# Mutating a minibinder against pyridoxamine 5'-phosphate oxidase

The target was a bacterial pyridoxamine 5'-phosphate oxidase, possibly a single domain of it, and the binder was a helical miniprotein of 87 residues.

Target sequence: MGMMETLEERWNRHEGPAVFSTVDPDGTPNAIYVGELRLDAGRGFVIADHYFDKTRRNIDGGSRGSLLFIDGDGKAFQAKGSLSYHTEGPVFHEMKGWQNPKHPGNAAVVLEVEELYSGAEKLAGVS

Starting binder: SERARRAAREVLAAVRRFQENPRGISELAGRLWEYIRVLAREGRSEERDEYSGILSFFIAENAMAHLEALREAAAELRRLVEEALRR

Modelled complex:
Amino acid sequence: MGMMETLEERWNRHEGPAVFSTVDPDGTPNAIYVGELRLDAGRGFVIADHYFDKTRRNIDGGSRGSLLFIDGDGKAFQAKGSLSYHTEGPVFHEMKGWQNPKHPGNAAVVLEVEELYSGAEKLAGVS
Amino acid sequence: SERARRAAREVLAAVRRFQENPRGISELAGRLWEYIRVLAREGRSEERDEYSGILSFFIAENAMAHLEALREAAAELRRLVEEALRR
Repeated sequence: MGMMETLEERWNRHEGPAVFSTVDPDGTPNAIYVGELRLDAGRGFVIADHYFDKTRRNIDGGSRGSLLFIDGDGKAFQAKGSLSYHTEGPVFHEMKGWQNPKHPGNAAVVLEVEELYSGAEKLAGVS
Repeated sequence: SERARRAAREVLAAVRRFQENPRGISELAGRLWEYIRVLAREGRSEERDEYSGILSFFIAENAMAHLEALREAAAELRRLVEEALRR
């Protein structure tokens, strides 16, 4: 089973918001909860930016990202990869279609999943 | 289920307290998160996702800077939970 199939299986059973982590250029991390996001098998996680602040600045600075969630068995999973920030185009318009319409929906952040972890165990990906 | 109904009643109480005093935002977020967990464990994933979208208002990085948006989200949450409890 490939990385994205494994991730999809675990994400389908997630139990609430995920923790989205970024870093500034000095290496200082910022972690926030995100509750409006979707897993797209062709892209990775699409995360709605409604009210990002330091996280937005970290993304602008070129940060990679990490998304931590818990599935229905109480097991934690972490997806890591590169980030891109979209204020137009297909992924942005798709996000506007599934977001709560009362949210500002400032951007769609794509976390292109390159590695998947369960605790200390790397389940998939390079490095 | 009775567990889901109990969690929904806790959300309803917390949202009413938030509407009276926005300093209750952390309690509301916690109760709503617990309800979402219960929905997920019962396989009610569409409802989980809908309520997660609403939870996003209360756990946002700058949530209190957007008080009008929070009040609208609380009103929506209250209506959804009241409907769920009437079933």

The site was built largely from loops and strands. On the target, a helix ended at Arg13 and ran into a loop carrying His14, Glu15 and Pro17. Strands supplied Tyr33, Val34, Glu36 and Arg38, and further loops presented Gly35, Tyr51, Asn100, Lys102 and His103. Every structure and every change in binding described here was computed, not measured.

## Step 1: Position 66

The variant with isoleucine in place of His66 behaved in the prediction as a severely compromised binder and was dropped. This loop histidine had rested against the target's Tyr51, and without it the binder could not be placed reliably. A side chain branched near the backbone may be poorly shaped to lie along that ring.

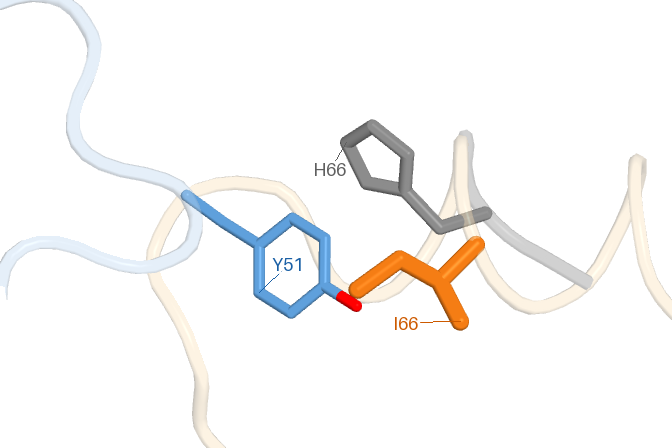
Isoleucine (orange) in place of His66 (gray), overlaid on the earlier pose, with target Tyr51 (blue). These views use one predicted model apiece and draw its polar contacts as dashes; some don't hold up in repeat predictions, and the text doesn't count them.

## Step 2: Position 48

With lysine in place of Arg48, the binder was predicted to be far inferior, so arginine stayed. It had lain against the target's His14 and hydrogen-bonded to the backbone of Asn12 and His14. The variant had no dependable pose. Since lysine kept the charge, the broad guanidinium group with its several donors probably mattered.

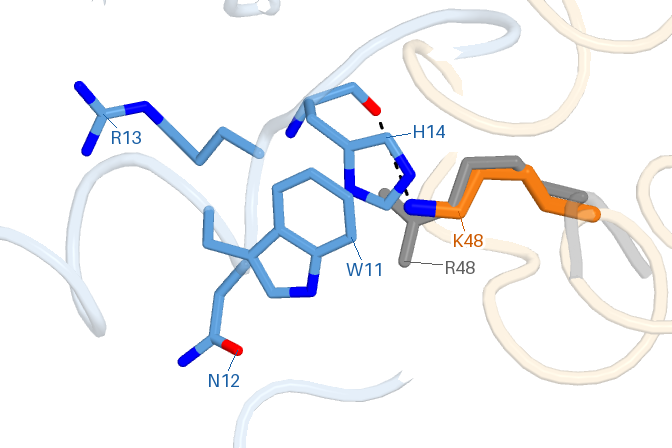
Lysine in place of Arg48, with target Trp11, Asn12, Arg13 and His14.

## Step 3: Position 76

Computed binding strength with alanine in place of Glu76 seemed level with the running best, which was retained. Alanine gave up a hydrogen bond to the target's Asn100 and a salt bridge to Lys102. Those interactions apparently added little, as often happens where water competes for polar groups.

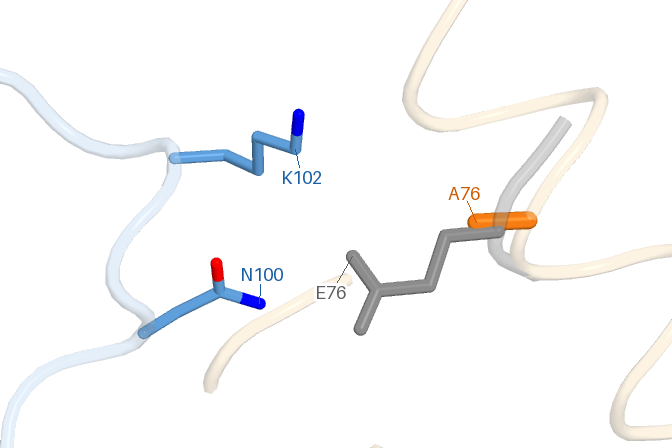
Alanine in place of Glu76, with target Asn100 and Lys102.

## Step 4: Position 33

Putting leucine in place of Trp33 cost predicted affinity, and the mutation was discarded. The binder's tryptophan had covered both Pro17 and Tyr33 of the target, whereas leucine reached only the proline, suggesting that it was too small for the patch.

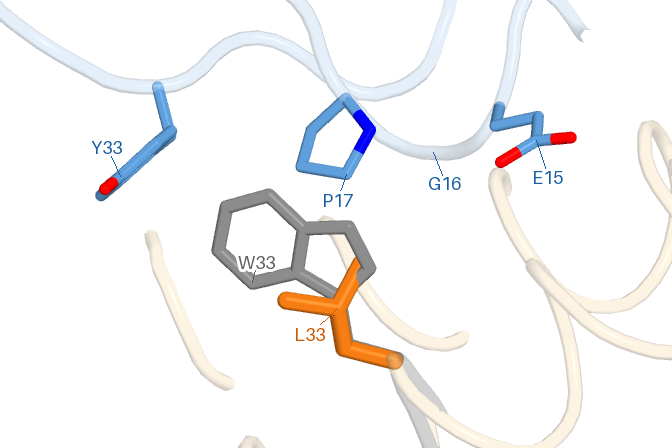
Leucine in place of Trp33, with target Glu15, Gly16, Pro17 and Tyr33.

## Step 5: Position 37

As for lysine in place of Arg37, the modelled binder ended up binding about as well as before, and arginine was kept. Close packing and a salt bridge with the target's Glu15 dwindled to a glancing contact. The bridge was perhaps dispensable because the binder's Arg41 paired with the same glutamate.

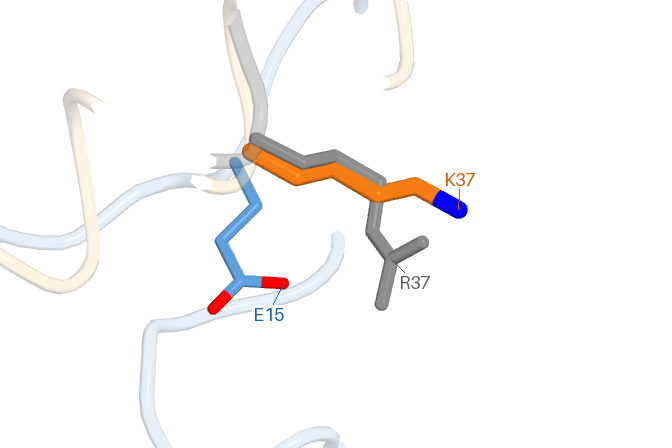
Lysine in place of Arg37, with target Glu15.

## Step 6: Positions 37 and 62

According to the prediction, histidines in place of Arg37 and Asn62 made the binder much worse at holding the target, and neither was adopted. The arginine had paired with the target's Glu15, while the asparagine had only brushed Tyr51 and Asp53. With no trustworthy pose and two mutations at once, the damage could not be assigned.

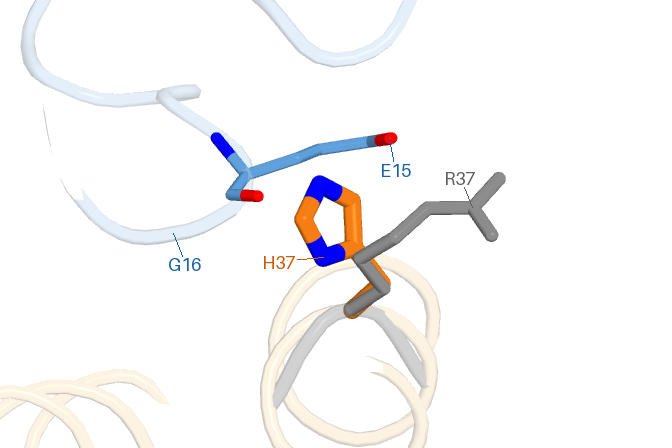
Histidine in place of Arg37, overlaid on the earlier pose, with target Glu15 and Gly16.

## Step 7: Position 49

The variant with glutamate in place of Asp49 was modelled as a weaker binder, leaving the starting design as the running best. Aspartate had scarcely reached the target's His14 and Arg38, whereas glutamate hydrogen-bonded to the first and formed a salt bridge with the second. These richer contacts did not explain the loss.

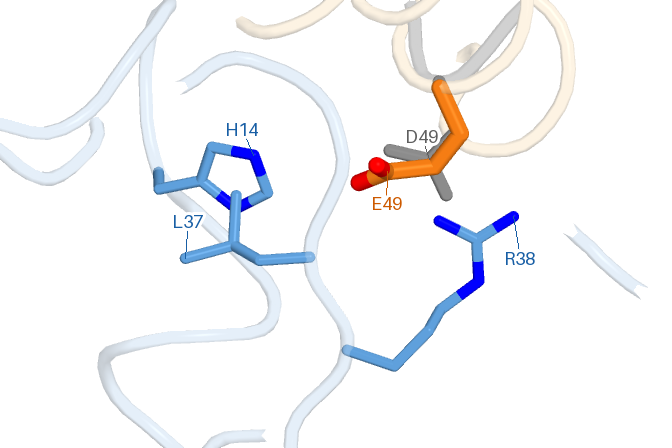
Glutamate in place of Asp49, with target His14, Leu37 and Arg38.

## Step 8: Positions 56 and 76

With glutamate in place of Ser56 and glutamine in place of Glu76, the binder was predicted to be superior and became the running best. Glu56 preserved serine's hydrogen bonds to the target backbone at Gly35 and Glu36, and added packing against Val34 and Gly35. Gln76 still bonded to the target's Asn100 but lacked the bridge to Lys102.

Elsewhere, the binder's Arg48 gained a hydrogen bond to target His14, and its Ser52 settled against target Gly35. Position 76 had been indifferent to alanine, which made the fuller fit at 56 an attractive explanation, but neither mutation was tested alone.

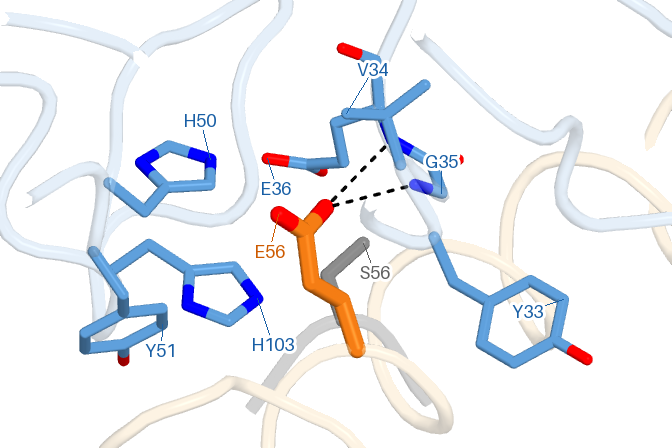
Glutamate in place of Ser56, with target Tyr33 through Glu36, His50, Tyr51 and His103.

## Step 9: Position 33

Predicted binding with methionine in place of Trp33 was weaker than for the running best, so tryptophan remained. Methionine reached both Pro17 and Tyr33 of the target but could not supply the hydrogen bond that the indole now made to the Glu15 backbone. The binder's Arg48 also lost its new bond to target His14, and Glu56 exchanged target Val34 for His50. Hydrophobic reach alone appeared insufficient.

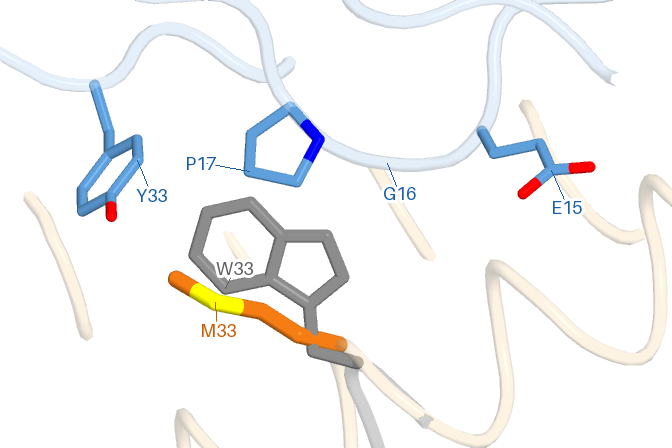
Methionine in place of Trp33, with target Glu15, Gly16, Pro17 and Tyr33.

## Step 10: Positions 41 and 54

With tyrosine in place of Arg41 and methionine in place of Ile54, a great deal of computed affinity was lost, and both were rejected. Tyrosine found no lasting contact to replace arginine's packing and salt bridge with target Glu15, while position 54 merely grazed target Asn100 either way. The binder's Trp33, Arg48 and Gln76 each lost a hydrogen bond too. Removing the charge was a plausible cause, though methionine could also have disturbed the helix packing.

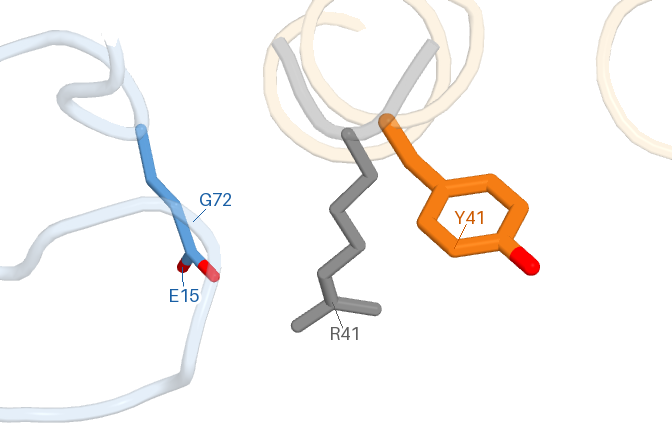
Tyrosine in place of Arg41, with target Glu15 and Gly72.

## Step 11: Position 36

As for valine in place of Ile36, the design ended up binding better in the prediction, and the mutation was carried forward. Both side chains only skimmed the target's Glu15 and Gly16, so the contacts offered no explanation. Trimming one carbon may have let the second helix sit more comfortably.

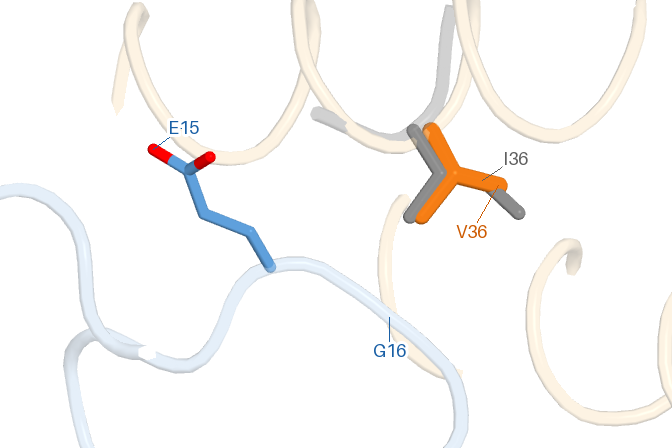
Valine in place of Ile36, with target Glu15 and Gly16.

## Step 12: Position 66

By the prediction, arginine in place of His66 made the binder better at holding the target, giving a new running best. Arginine lay against target Tyr51 as histidine had. Both offer a flat group to an aromatic ring, which isoleucine cannot.

The gain may also have come from a shift along the third helix. The binder's Gly53 moved its backbone hydrogen bond from target Gly35 to His103, Glu56 met that same histidine, and Phe57 left target His50 for Lys102. Meanwhile, Asp49 lost a hydrogen bond to target His14.

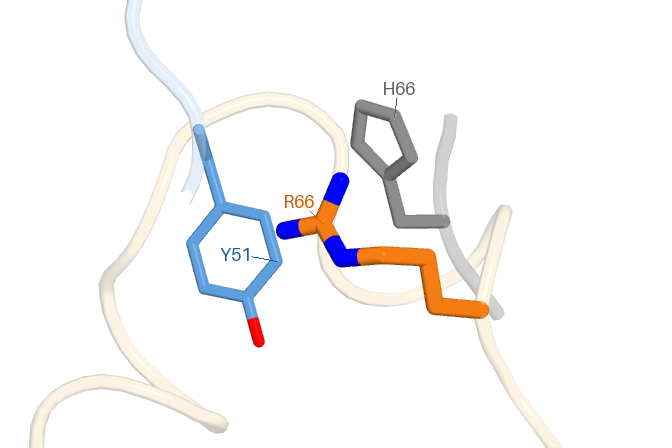
Arginine in place of His66, with target Tyr51.

## Step 13: Positions 37 and 66

The variant with isoleucines in place of Arg37 and Arg66 was computed to be a badly compromised binder and was set aside. The arginines had leaned on the target's Glu15 and Tyr51, respectively, and no convincing pose emerged without them. This echoed the earlier isoleucine at 66, although position 37 may have contributed.

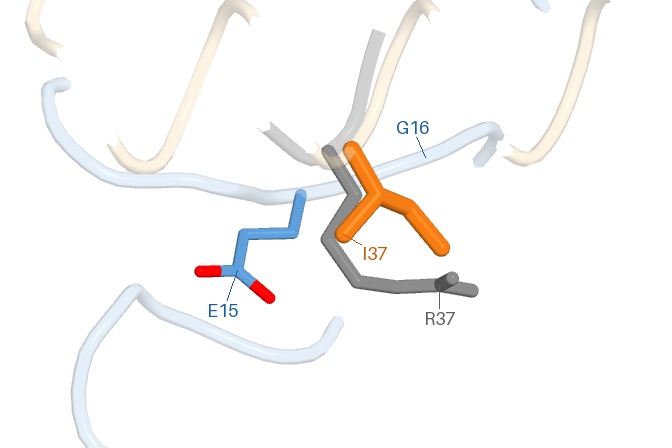
Isoleucine in place of Arg37, with target Glu15 and Gly16.

## Step 14: Position 57

With tyrosine in place of Phe57, the binder was expected to be inferior, and phenylalanine stayed. Tyrosine retained the packing against target Lys102 and His103, hydrogen-bonded to their backbone and reached Tyr51. The binder's Ser52 gained target Pro17, but its Arg37, Glu56 and Ala60 came away from Glu15, His103 and Tyr51, respectively. Accommodating the hydroxyl may have cost more than its bonds returned.

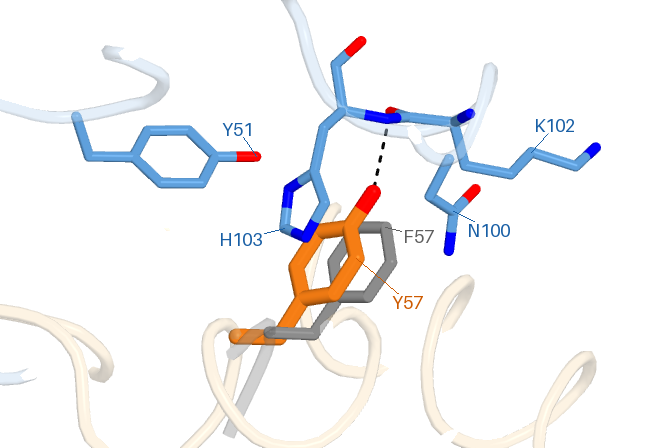
Tyrosine in place of Phe57, with target Tyr51, Asn100, Lys102 and His103.

## Step 15: Positions 55 and 59

Modelled binding with phenylalanine in place of Leu55 and leucine in place of Ile59 fell far below the running best, and neither was kept. Both positions still touched target Pro17, and 59 still touched Tyr33, but the binder's Trp33 lost its bond to the target's Glu15 backbone. That hardly accounted for so large a drop; the patch was perhaps sensitive to exact shape.

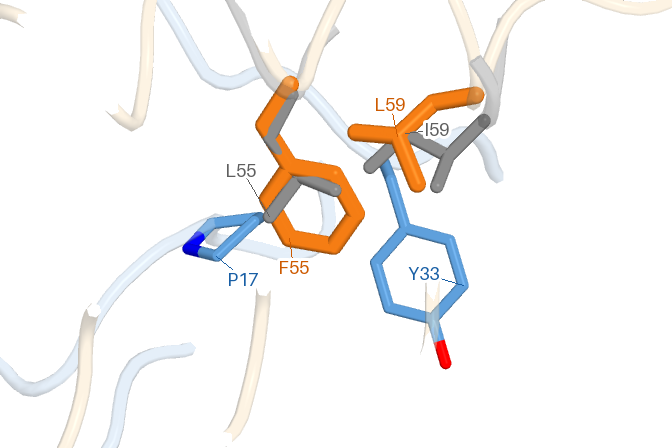
Phenylalanine in place of Leu55 and leucine in place of Ile59, with target Pro17 and Tyr33.

## Step 16: Position 76

With leucine in place of Gln76, predicted affinity was neither gained nor lost, and glutamine was retained. The hydrogen bond to target Asn100 gave way to a faint contact. As with alanine, this suggested that the position bore little load.

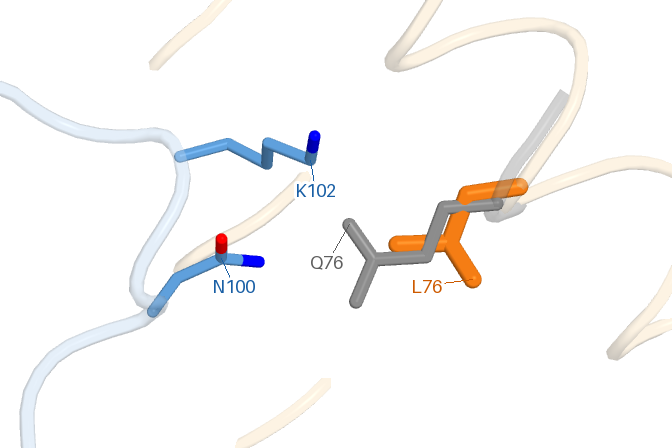
Leucine in place of Gln76, with target Asn100 and Lys102.

## Step 17: Position 48

As for glutamine in place of Arg48, the design ended up binding far worse in the model and was rejected. Glutamine still hydrogen-bonded to target His14, but lost the packing against it and the bond to the Asn12 backbone. The binder's Trp33 and Gln76 lost their hydrogen bonds as well. Together with the lysine result, this pointed to a need for both arginine's reach and its guanidinium.

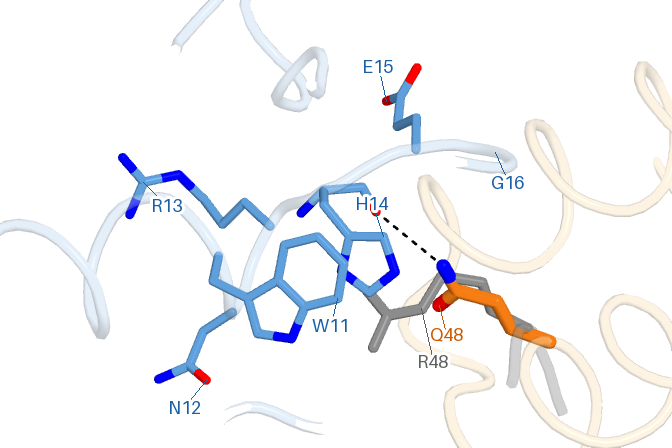
Glutamine in place of Arg48, with target Trp11 through Gly16.

## The final design and what the target wants

The best design overall came from step 12, with valine in place of Ile36, glutamate in place of Ser56, arginine in place of His66 and glutamine in place of Glu76. It was predicted to bind far better than the start, with a confidently modelled interface.

Final binder: SERARRAAREVLAAVRRFQENPRGISELAGRLWEYVRVLAREGRSEERDEYSGILEFFIAENAMARLEALREAAAQLRRLVEEALRR

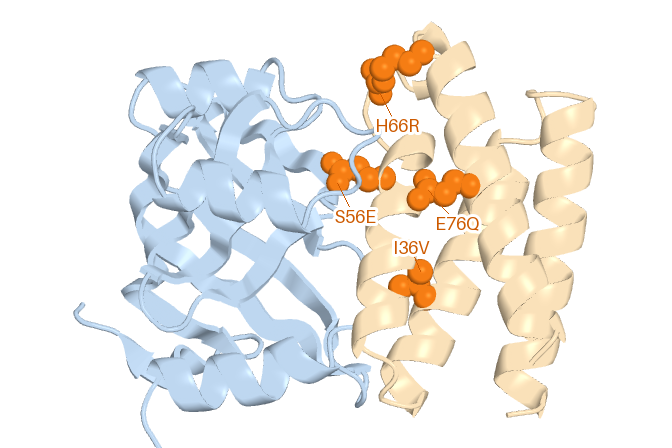
The final complex, with the target in pale blue, the binder in pale orange and the mutated side chains as orange spheres.

The predictions favored a firm grip on the target from Asn12 to Pro17. That meant arginine at binder position 48 to span the backbone of Asn12 and His14, tryptophan at 33 to cover target Pro17 and Tyr33 while bonding to the Glu15 backbone, and probably arginine at 41 to pair with that glutamate. Beside the same loop, valine was preferred to isoleucine at 36.

Further along the binder, they favored the original Leu55 and Ile59 pairing, phenylalanine at 57 against target Lys102 and His103, and arginine at 66 against target Tyr51. Glutamate at 56, fitted against target Val34 and Gly35, was favored in company with Gln76. Position 76 was otherwise tolerant, and 37 accepted lysine.

The predictions argued against lysine or glutamine at 48, smaller hydrophobic residues at 33 and isoleucine at 66. They also discouraged adding polar contacts for their own sake, since glutamate at 49 and tyrosine at 57 each made new bonds yet lowered predicted binding.